# Side-chain replacements in a minibinder against an anti-sigma factor antagonist

The target was an anti-sigma factor antagonist from Actinomycetes.

Target sequence: MPEPATLASVRVEEPEDGVVVLHVSGELDTTSADELARPLKAHLGGGARSVVVDLGGVRFLGSAGLESLVMGRKLAEEQGVELALVASSRSALRPLQATGLDSVFTIKPTVEEALARG

Starting binder sequence: MRRELTEEERELLESLRRDGKRILEKMSEEEARRFLEAIDRYEREGDASLSESDLEFLRRIYQ

Predicted starting complex, target first:
């Protein structure tokens, strides 16, 4: 197995039909943000009814990662797909708060809560 | 590089944060990239990291 060439990885989970959870790990910067952007775009445009981006494993969320989330939100609105973020650590929450994105996204502290419909 | 933001400039930044949804809906991809990069840099490096060009851009985005 080759050594990872990027600072971030995404694990895709489908806990139920039409619901996708993207578990992001590592550091999202200009060199690694595509590791989130590609699967996010694919699932938002691919017929999911709900996509959750789990930032629980993110150690650094830079502006390129934030941009990927913003573009994802725009696509989600266009496609009528629910989009939520899971964030509870300072590494994920601080950049969201600094840019005002914490008021733009649905943010839950856990994946369980993001998957709860009410 | 500027060493400190004026009171008016600090209020602009707070207004951008408050109005994030309205502002992001209007931005092109390139504007969003520049906006997010500027705010991230400001958070990490402080007042001096924002140039006059950055501030002119941010004023335009807020409108």
């Amino acid at each position: 197995m080759p050594e990872p060439a990027t600072l971030a990885s995404v694990r895709v989970e489908e806990p139920e039909d039409g619901v996708v959870v993207l578990h992001v790990s590592g550091e999202l910067d200009t060199t690694s943000a595509d590791e989130l952007a590609r699967p996010l775009k694919a699932h938002l445009g691919g017929g999911a009814r709900s996509v959750v981006v789990d930032l629980g494993g993110v150690r650094f969320l830079g502006s390129a990662g934030l941009e990927s989330l913003v573009m994802g939100r725009k696509l989600a609105e266009e496609q009528g797909v629910e989009l939520a973020l899971v964030a509870s650590s300072r590494s994920a929450l601080r950049p969201l708060q600094a840019t005002g994105l914490d008021s733009v996204f649905t943010i839950k502290p856990t994946v369980e809560e993001a998957l709860a419909r009410g | 590089m500027r060493r400190e933001l004026t009171e008016e400039e600090r209020e602009l930044l707070e207004s951008l944060r408050r109005d994030g949804k309205r502002i992001l809906e209007k931005m092109s991809e390139e504007e969003a990239r520049r906006f997010l990069e500027a705010i991230d840099r400001y958070e990490r490096e402080g007042d001096a990291s924002l140039s006059e060009s950055d501030l002119e851009f941010l004023r335009r985005i807020y409108q």

All structures and binding changes described here were computed, not measured.

## Methionine 27 to serine

Relative to the parent (the best design so far), methionine 27 to serine was predicted to bind worse. Met27, in a binder loop, had made a backbone hydrogen bond to the target's Lys74. The variant could not be placed reliably, and that bond alone did not explain the loss.

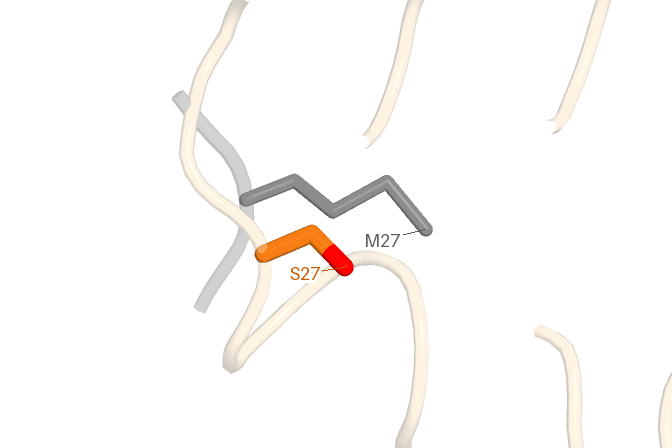
Methionine 27 to serine, with the old side chain gray and the new one orange; target residues, otherwise blue, are too distant to appear. In every panel, a dashed line is a polar contact in that particular model; only those that persist from model to model count as bonds in the text.

## Lysine 21 to isoleucine, leucine 36 to glutamine

Once lysine 21 to isoleucine and leucine 36 to glutamine were in the sequence, predicted affinity was far lower. Lys21, in the binder's first helix, had sat near the target's Arg73. Leu36, in the second, had packed against the target's Leu66, Glu67 and Thr99. A polar amide may have suited that site poorly, though the replacements were not separated here.

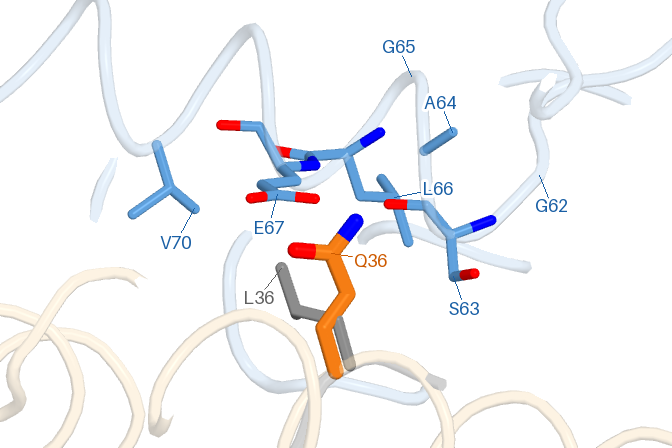
Leucine 36 to glutamine, overlaid on the parent's pose near target Leu66, Glu67 and Val70.

## Lysine 21 to glutamine, isoleucine 39 to tyrosine

For lysine 21 to glutamine with isoleucine 39 to tyrosine, the computed verdict was a severely impaired binder. Ile39, in the second helix, had rested on the target's Ala98 and Thr99. No dependable pose emerged, and either tyrosine's bulk or the lost lysine could have been responsible.

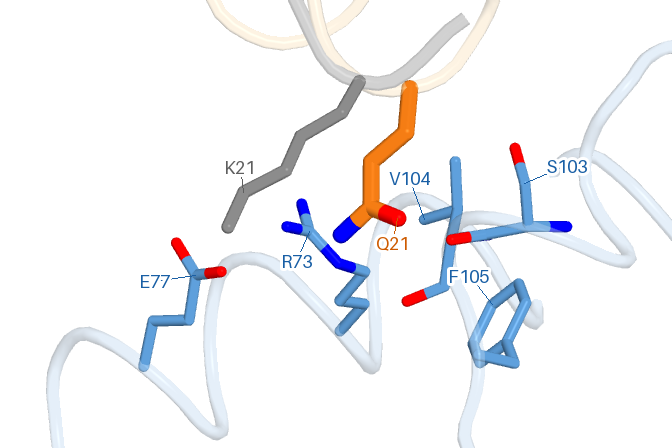
Lysine 21 to glutamine, overlaid on the parent's pose near target Arg73, Ser103 and Val104.

## Glutamate 37 to lysine, glutamate 43 to glutamine

Compared with the parent, glutamate 37 to lysine with glutamate 43 to glutamine was expected to bind worse. On the second helix, Glu37 had only grazed the target's Ser63, whereas Glu43 had formed a salt bridge with the target's Arg94 and touched its Ala98. Neutralizing that bridge was a plausible cause, but the charge reversal could also have mattered.

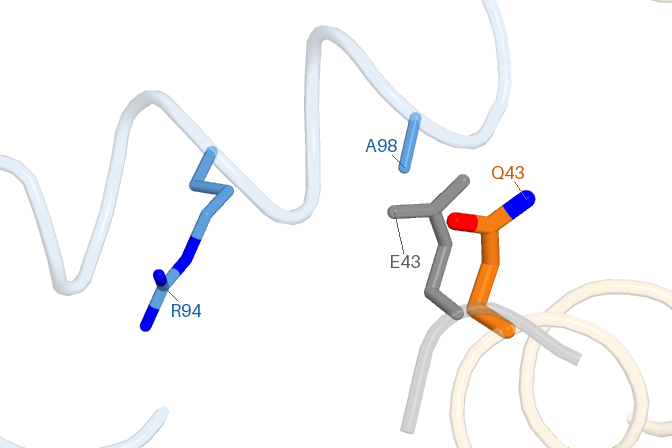
Glutamate 43 to glutamine beside target Arg94 and Ala98.

## Arginine 33 to valine, glutamate 43 to aspartate

With arginine 33 to valine and glutamate 43 to aspartate in place, modelled affinity was lower. Arg33, on the second helix, had lain against the target's Glu67 in a salt bridge. Valine could not supply that charge, and the shorter aspartate may have struggled to reach the target's Arg94.

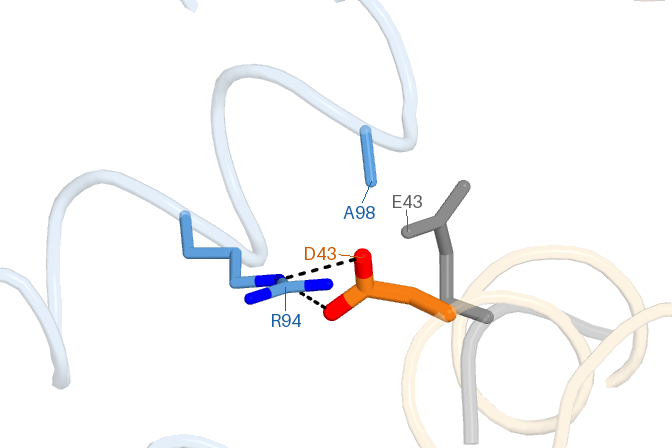
Glutamate 43 to aspartate beside target Arg94 and Ala98.

## Glutamate 29 to leucine, leucine 36 to asparagine

The prediction for glutamate 29 to leucine with leucine 36 to asparagine was a much weaker binder. Glu29, early in the second helix, had leaned on the target's Met71. The short, polar asparagine probably could not reproduce leucine's packing around the target's Leu66, although its share of the loss was unknown.

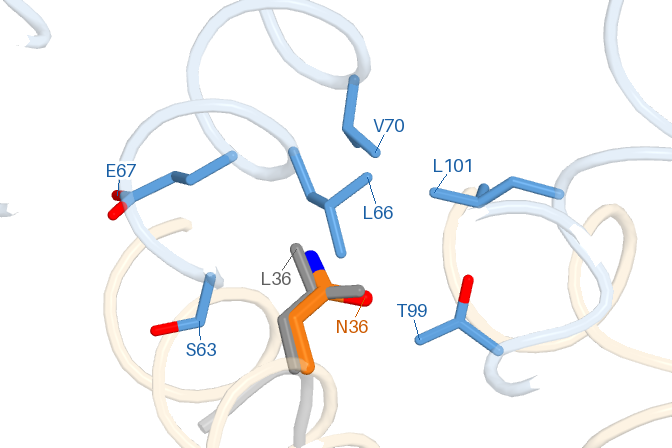
Leucine 36 to asparagine, overlaid on the parent's pose near target Leu66, Glu67 and Thr99.

## Arginine 44 to isoleucine

Against the parent, arginine 44 to isoleucine was predicted to bind worse. Arg44, late in the second helix, had contacted the target's Phe60. Arginine can lie along an aromatic ring, and the shorter, branched isoleucine perhaps lacked the reach.

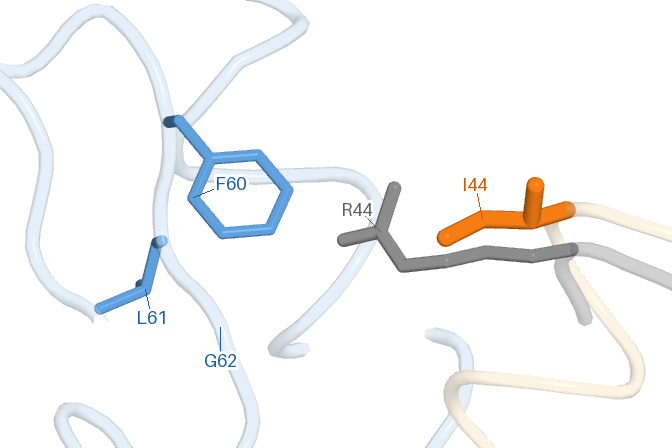
Arginine 44 to isoleucine beside target Phe60, Leu61 and Gly62.

## Lysine 21 to isoleucine

Once lysine 21 to isoleucine was introduced alone, computed affinity fell sharply. Removing a positive charge near the target's Arg73 might have relieved repulsion, so the parent's contacts did not explain this. It also meant that the earlier loss with glutamine at binder position 36 could not be assigned to the glutamine.

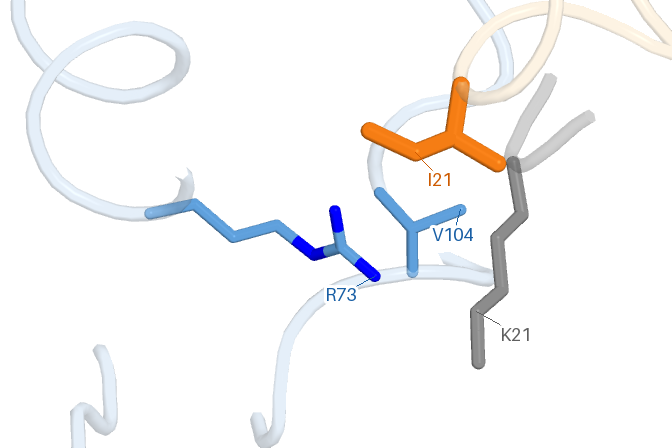
Lysine 21 to isoleucine beside target Arg73 and Val104.

## Lysine 21 to serine, glutamate 43 to isoleucine

For lysine 21 to serine with glutamate 43 to isoleucine, the modelled verdict was a greatly impaired binder. The variant gave up both the long lysine and the salt bridge to the target's Arg94, and no reliable bound arrangement was found. Either loss could have contributed.

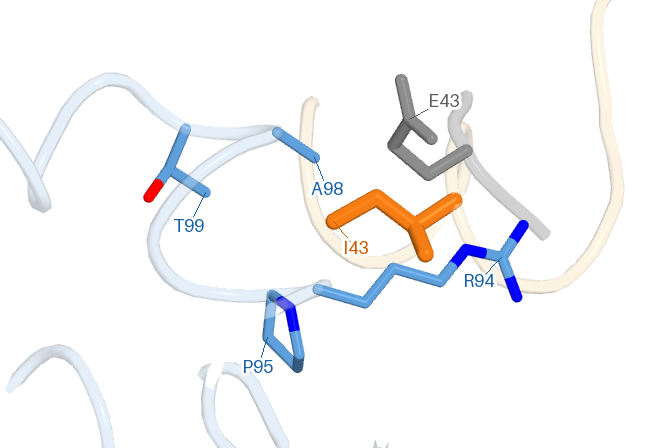
Glutamate 43 to isoleucine beside target Arg94, Pro95 and Ala98.

## Leucine 36 to alanine

Relative to the parent, leucine 36 to alanine was expected to bind far worse. A methyl group presumably could not fill the space leucine had occupied against the target's Leu66, Glu67 and Thr99. This single replacement pointed to Leu36 as a hydrophobic anchor, consistent with both polar replacements there.

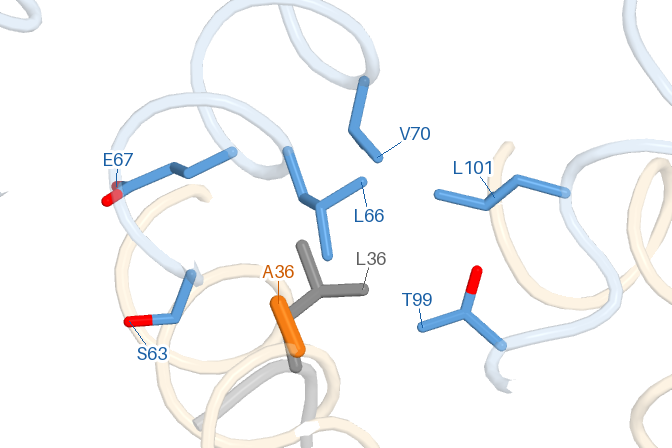
Leucine 36 to alanine beside target Leu66, Glu67 and Thr99.

## Lysine 21 to arginine

With lysine 21 to arginine in the sequence, predicted affinity was about unchanged. Arginine remained near the target's Arg73, hydrogen-bonded to the backbone of its Ser103 and Val104, and packed against Val104. A long, positive side chain seemed acceptable, but the added contacts brought no clear gain, and the starting design remained the parent.

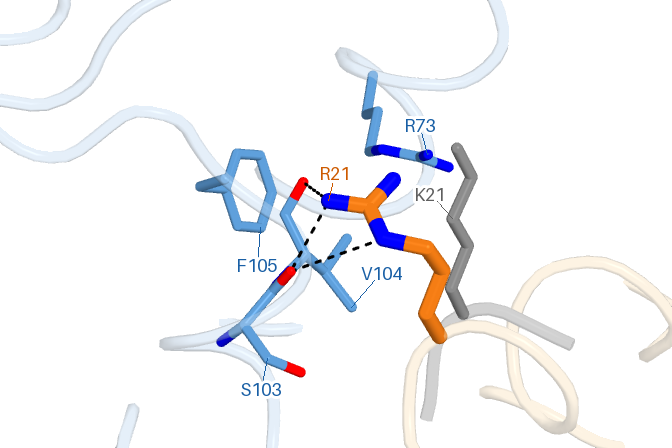
Lysine 21 to arginine beside target Arg73, Ser103 and Val104.

## Lysine 21 to tyrosine

The computed verdict on lysine 21 to tyrosine was a much poorer binder. Its placement on the target was uncertain. Like isoleucine, tyrosine lacked the flexibility and charge shared by lysine and arginine, which may have mattered despite the target's nearby Arg73.

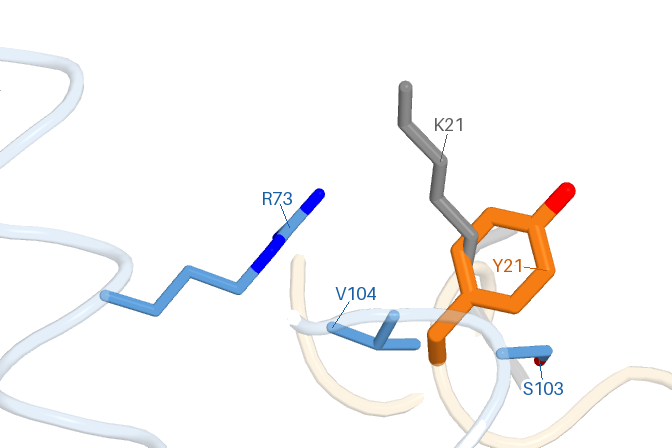
Lysine 21 to tyrosine beside target Arg73, Ser103 and Val104.

## Aspartate 40 to glutamate

Compared with the parent, aspartate 40 to glutamate was predicted to bind better. Asp40, on the second helix, had simply rested against the target's Ser63. Glutamate also reached the target's Gly62 and hydrogen-bonded to both the backbone and side chain of Ser63, probably because the extra methylene brought the carboxylate within range. Elsewhere, the binder's Lys21 gained contact with the target's Val104. This variant became the parent.

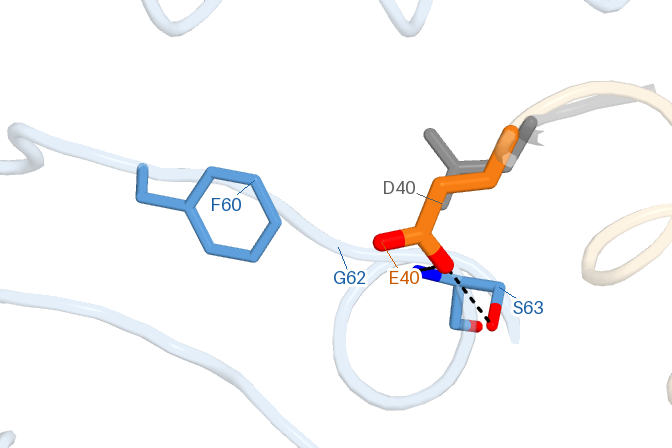
Aspartate 40 to glutamate beside target Phe60, Gly62 and Ser63.

## Glutamate 43 to leucine

Once glutamate 43 to leucine was added to the new parent, modelled affinity was far lower. Leucine could not maintain the salt bridge to the target's Arg94, and no trustworthy pose was obtained. The charge pair appeared important in this background, in keeping with the earlier variants that replaced Glu43.

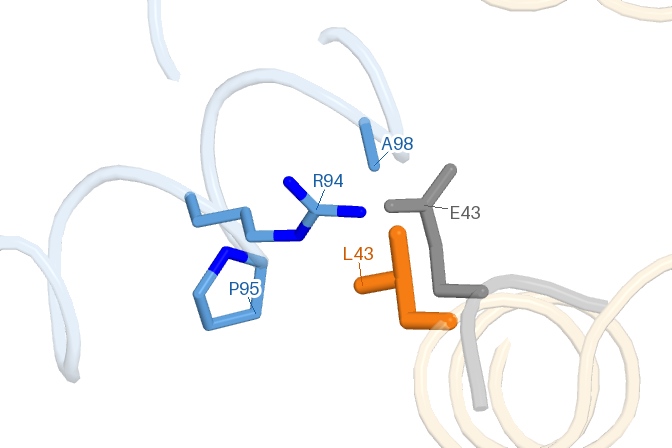
Glutamate 43 to leucine beside target Arg94, Pro95 and Ala98.

## Leucine 24 to tryptophan, glutamate 43 to leucine

For leucine 24 to tryptophan with glutamate 43 to leucine, the predicted verdict was a greatly improved binder. In the parent, Leu24 on the first helix had packed against the target's Leu101. Tryptophan spread across the target's Val70, Leu101 and Val104 and hydrogen-bonded to the backbone of its Thr99. Leu43 lay against the target's Arg94, Pro95 and Ala98.

The binder's Lys21 left the target's Arg73 and Val104 and gained a backbone hydrogen bond to its Ser103, while the binder's Glu25 lost a salt bridge with Arg73.

Only Trp24 distinguished this variant from the preceding one, so it accounted for the reversal. Its broad ring probably anchored the binder well enough to make the Arg94 salt bridge dispensable. Both replacements were carried forward, although Trp24 was never tested with Glu43.

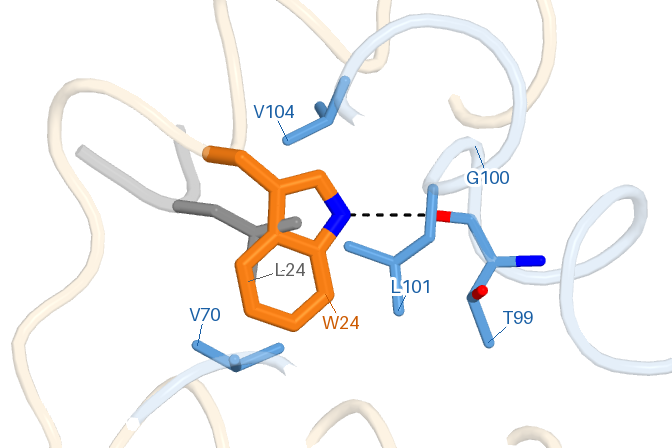
Leucine 24 to tryptophan beside target Val70, Thr99, Leu101 and Val104.

## Lysine 21 to serine, phenylalanine 35 to tyrosine

Relative to this parent, lysine 21 to serine with phenylalanine 35 to tyrosine was expected to bind worse. Serine kept the backbone hydrogen bond to the target's Ser103. Tyrosine, on the second helix, preserved phenylalanine's contact with the target's Thr99 and added a hydrogen bond to its backbone. These contacts did not account for the decline.

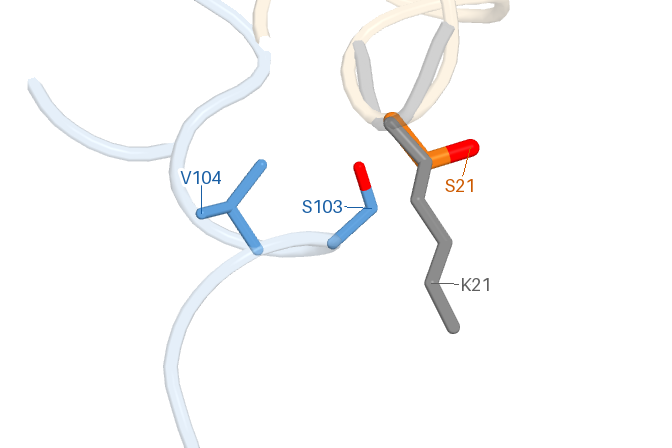
Lysine 21 to serine beside target Ser103 and Val104.

## Glutamate 40 to tyrosine

With glutamate 40 to tyrosine in place, computed affinity was lower. Tyrosine hydrogen-bonded to the backbone of the target's Leu61 and Gly62 and reached its Leu66 and Pro95, but gave up the Ser63 hydrogen bonds and the Phe60 contact. The binder's Leu36 also lost contact with the target's Ser63, as did Leu43 with the target's Arg94 and Pro95. The ring may have gained its packing at its neighbours' expense.

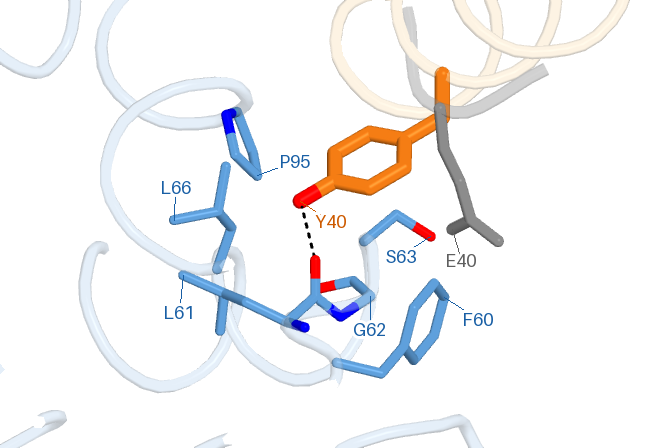
Glutamate 40 to tyrosine beside target Leu61, Gly62, Ser63 and Pro95.

## Glycine 20 to asparagine

The modelled verdict on glycine 20 to asparagine was a severely impaired binder. Gly20, in the first helix, had just brushed the target's Gly100, Ser103 and Val104. Asparagine pressed against Gly100 and hydrogen-bonded to Ser103, while the binder's Lys21 lost its backbone bond to that serine. Having no side chain here may have let the helix approach closely.

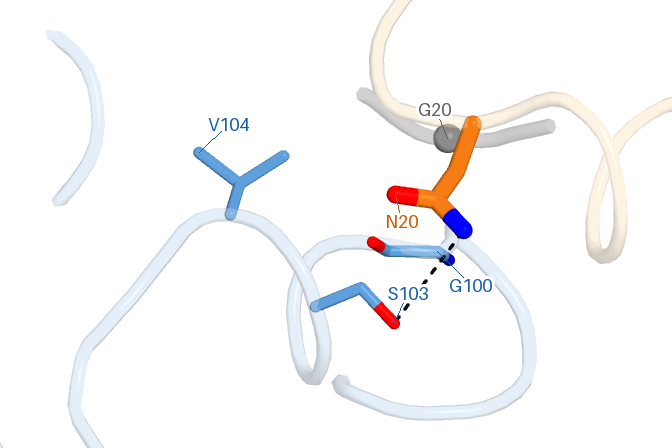
Glycine 20 to asparagine beside target Gly100, Ser103 and Val104.

## The final design and what the predictions favored

The best design combined leucine 24 to tryptophan, aspartate 40 to glutamate and glutamate 43 to leucine, and was predicted to bind far better than the start.

Final binder sequence: MRRELTEEERELLESLRRDGKRIWEKMSEEEARRFLEAIERYLREGDASLSESDLEFLRRIYQ

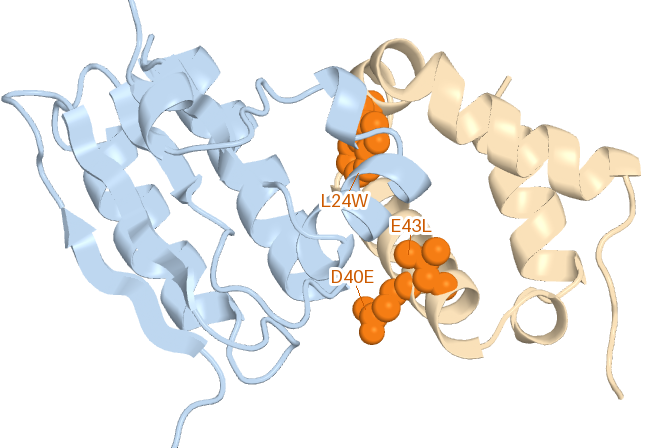
The final complex, with the target pale blue, the binder pale orange and the replaced side chains as orange spheres.

The predictions favored a hydrophobic centre, with the binder's Trp24 over the target's Val70, Leu101 and Val104, and its Leu36 against the target's Leu66, Glu67 and Thr99. The binder's Phe35 and Ile39 added packing around Thr99. At binder position 40, they favored glutamate, long enough to hydrogen-bond with the target's Ser63. They also favored keeping glycine at 20 and a long, positive side chain at 21.

Replacements to avoid included alanine at 36, isoleucine or tyrosine at 21, asparagine at 20, tyrosine at 40, serine at 27 and isoleucine at 44. Every variant that replaced the binder's Glu43, the partner of the target's Arg94, was predicted to bind worse unless Trp24 was present.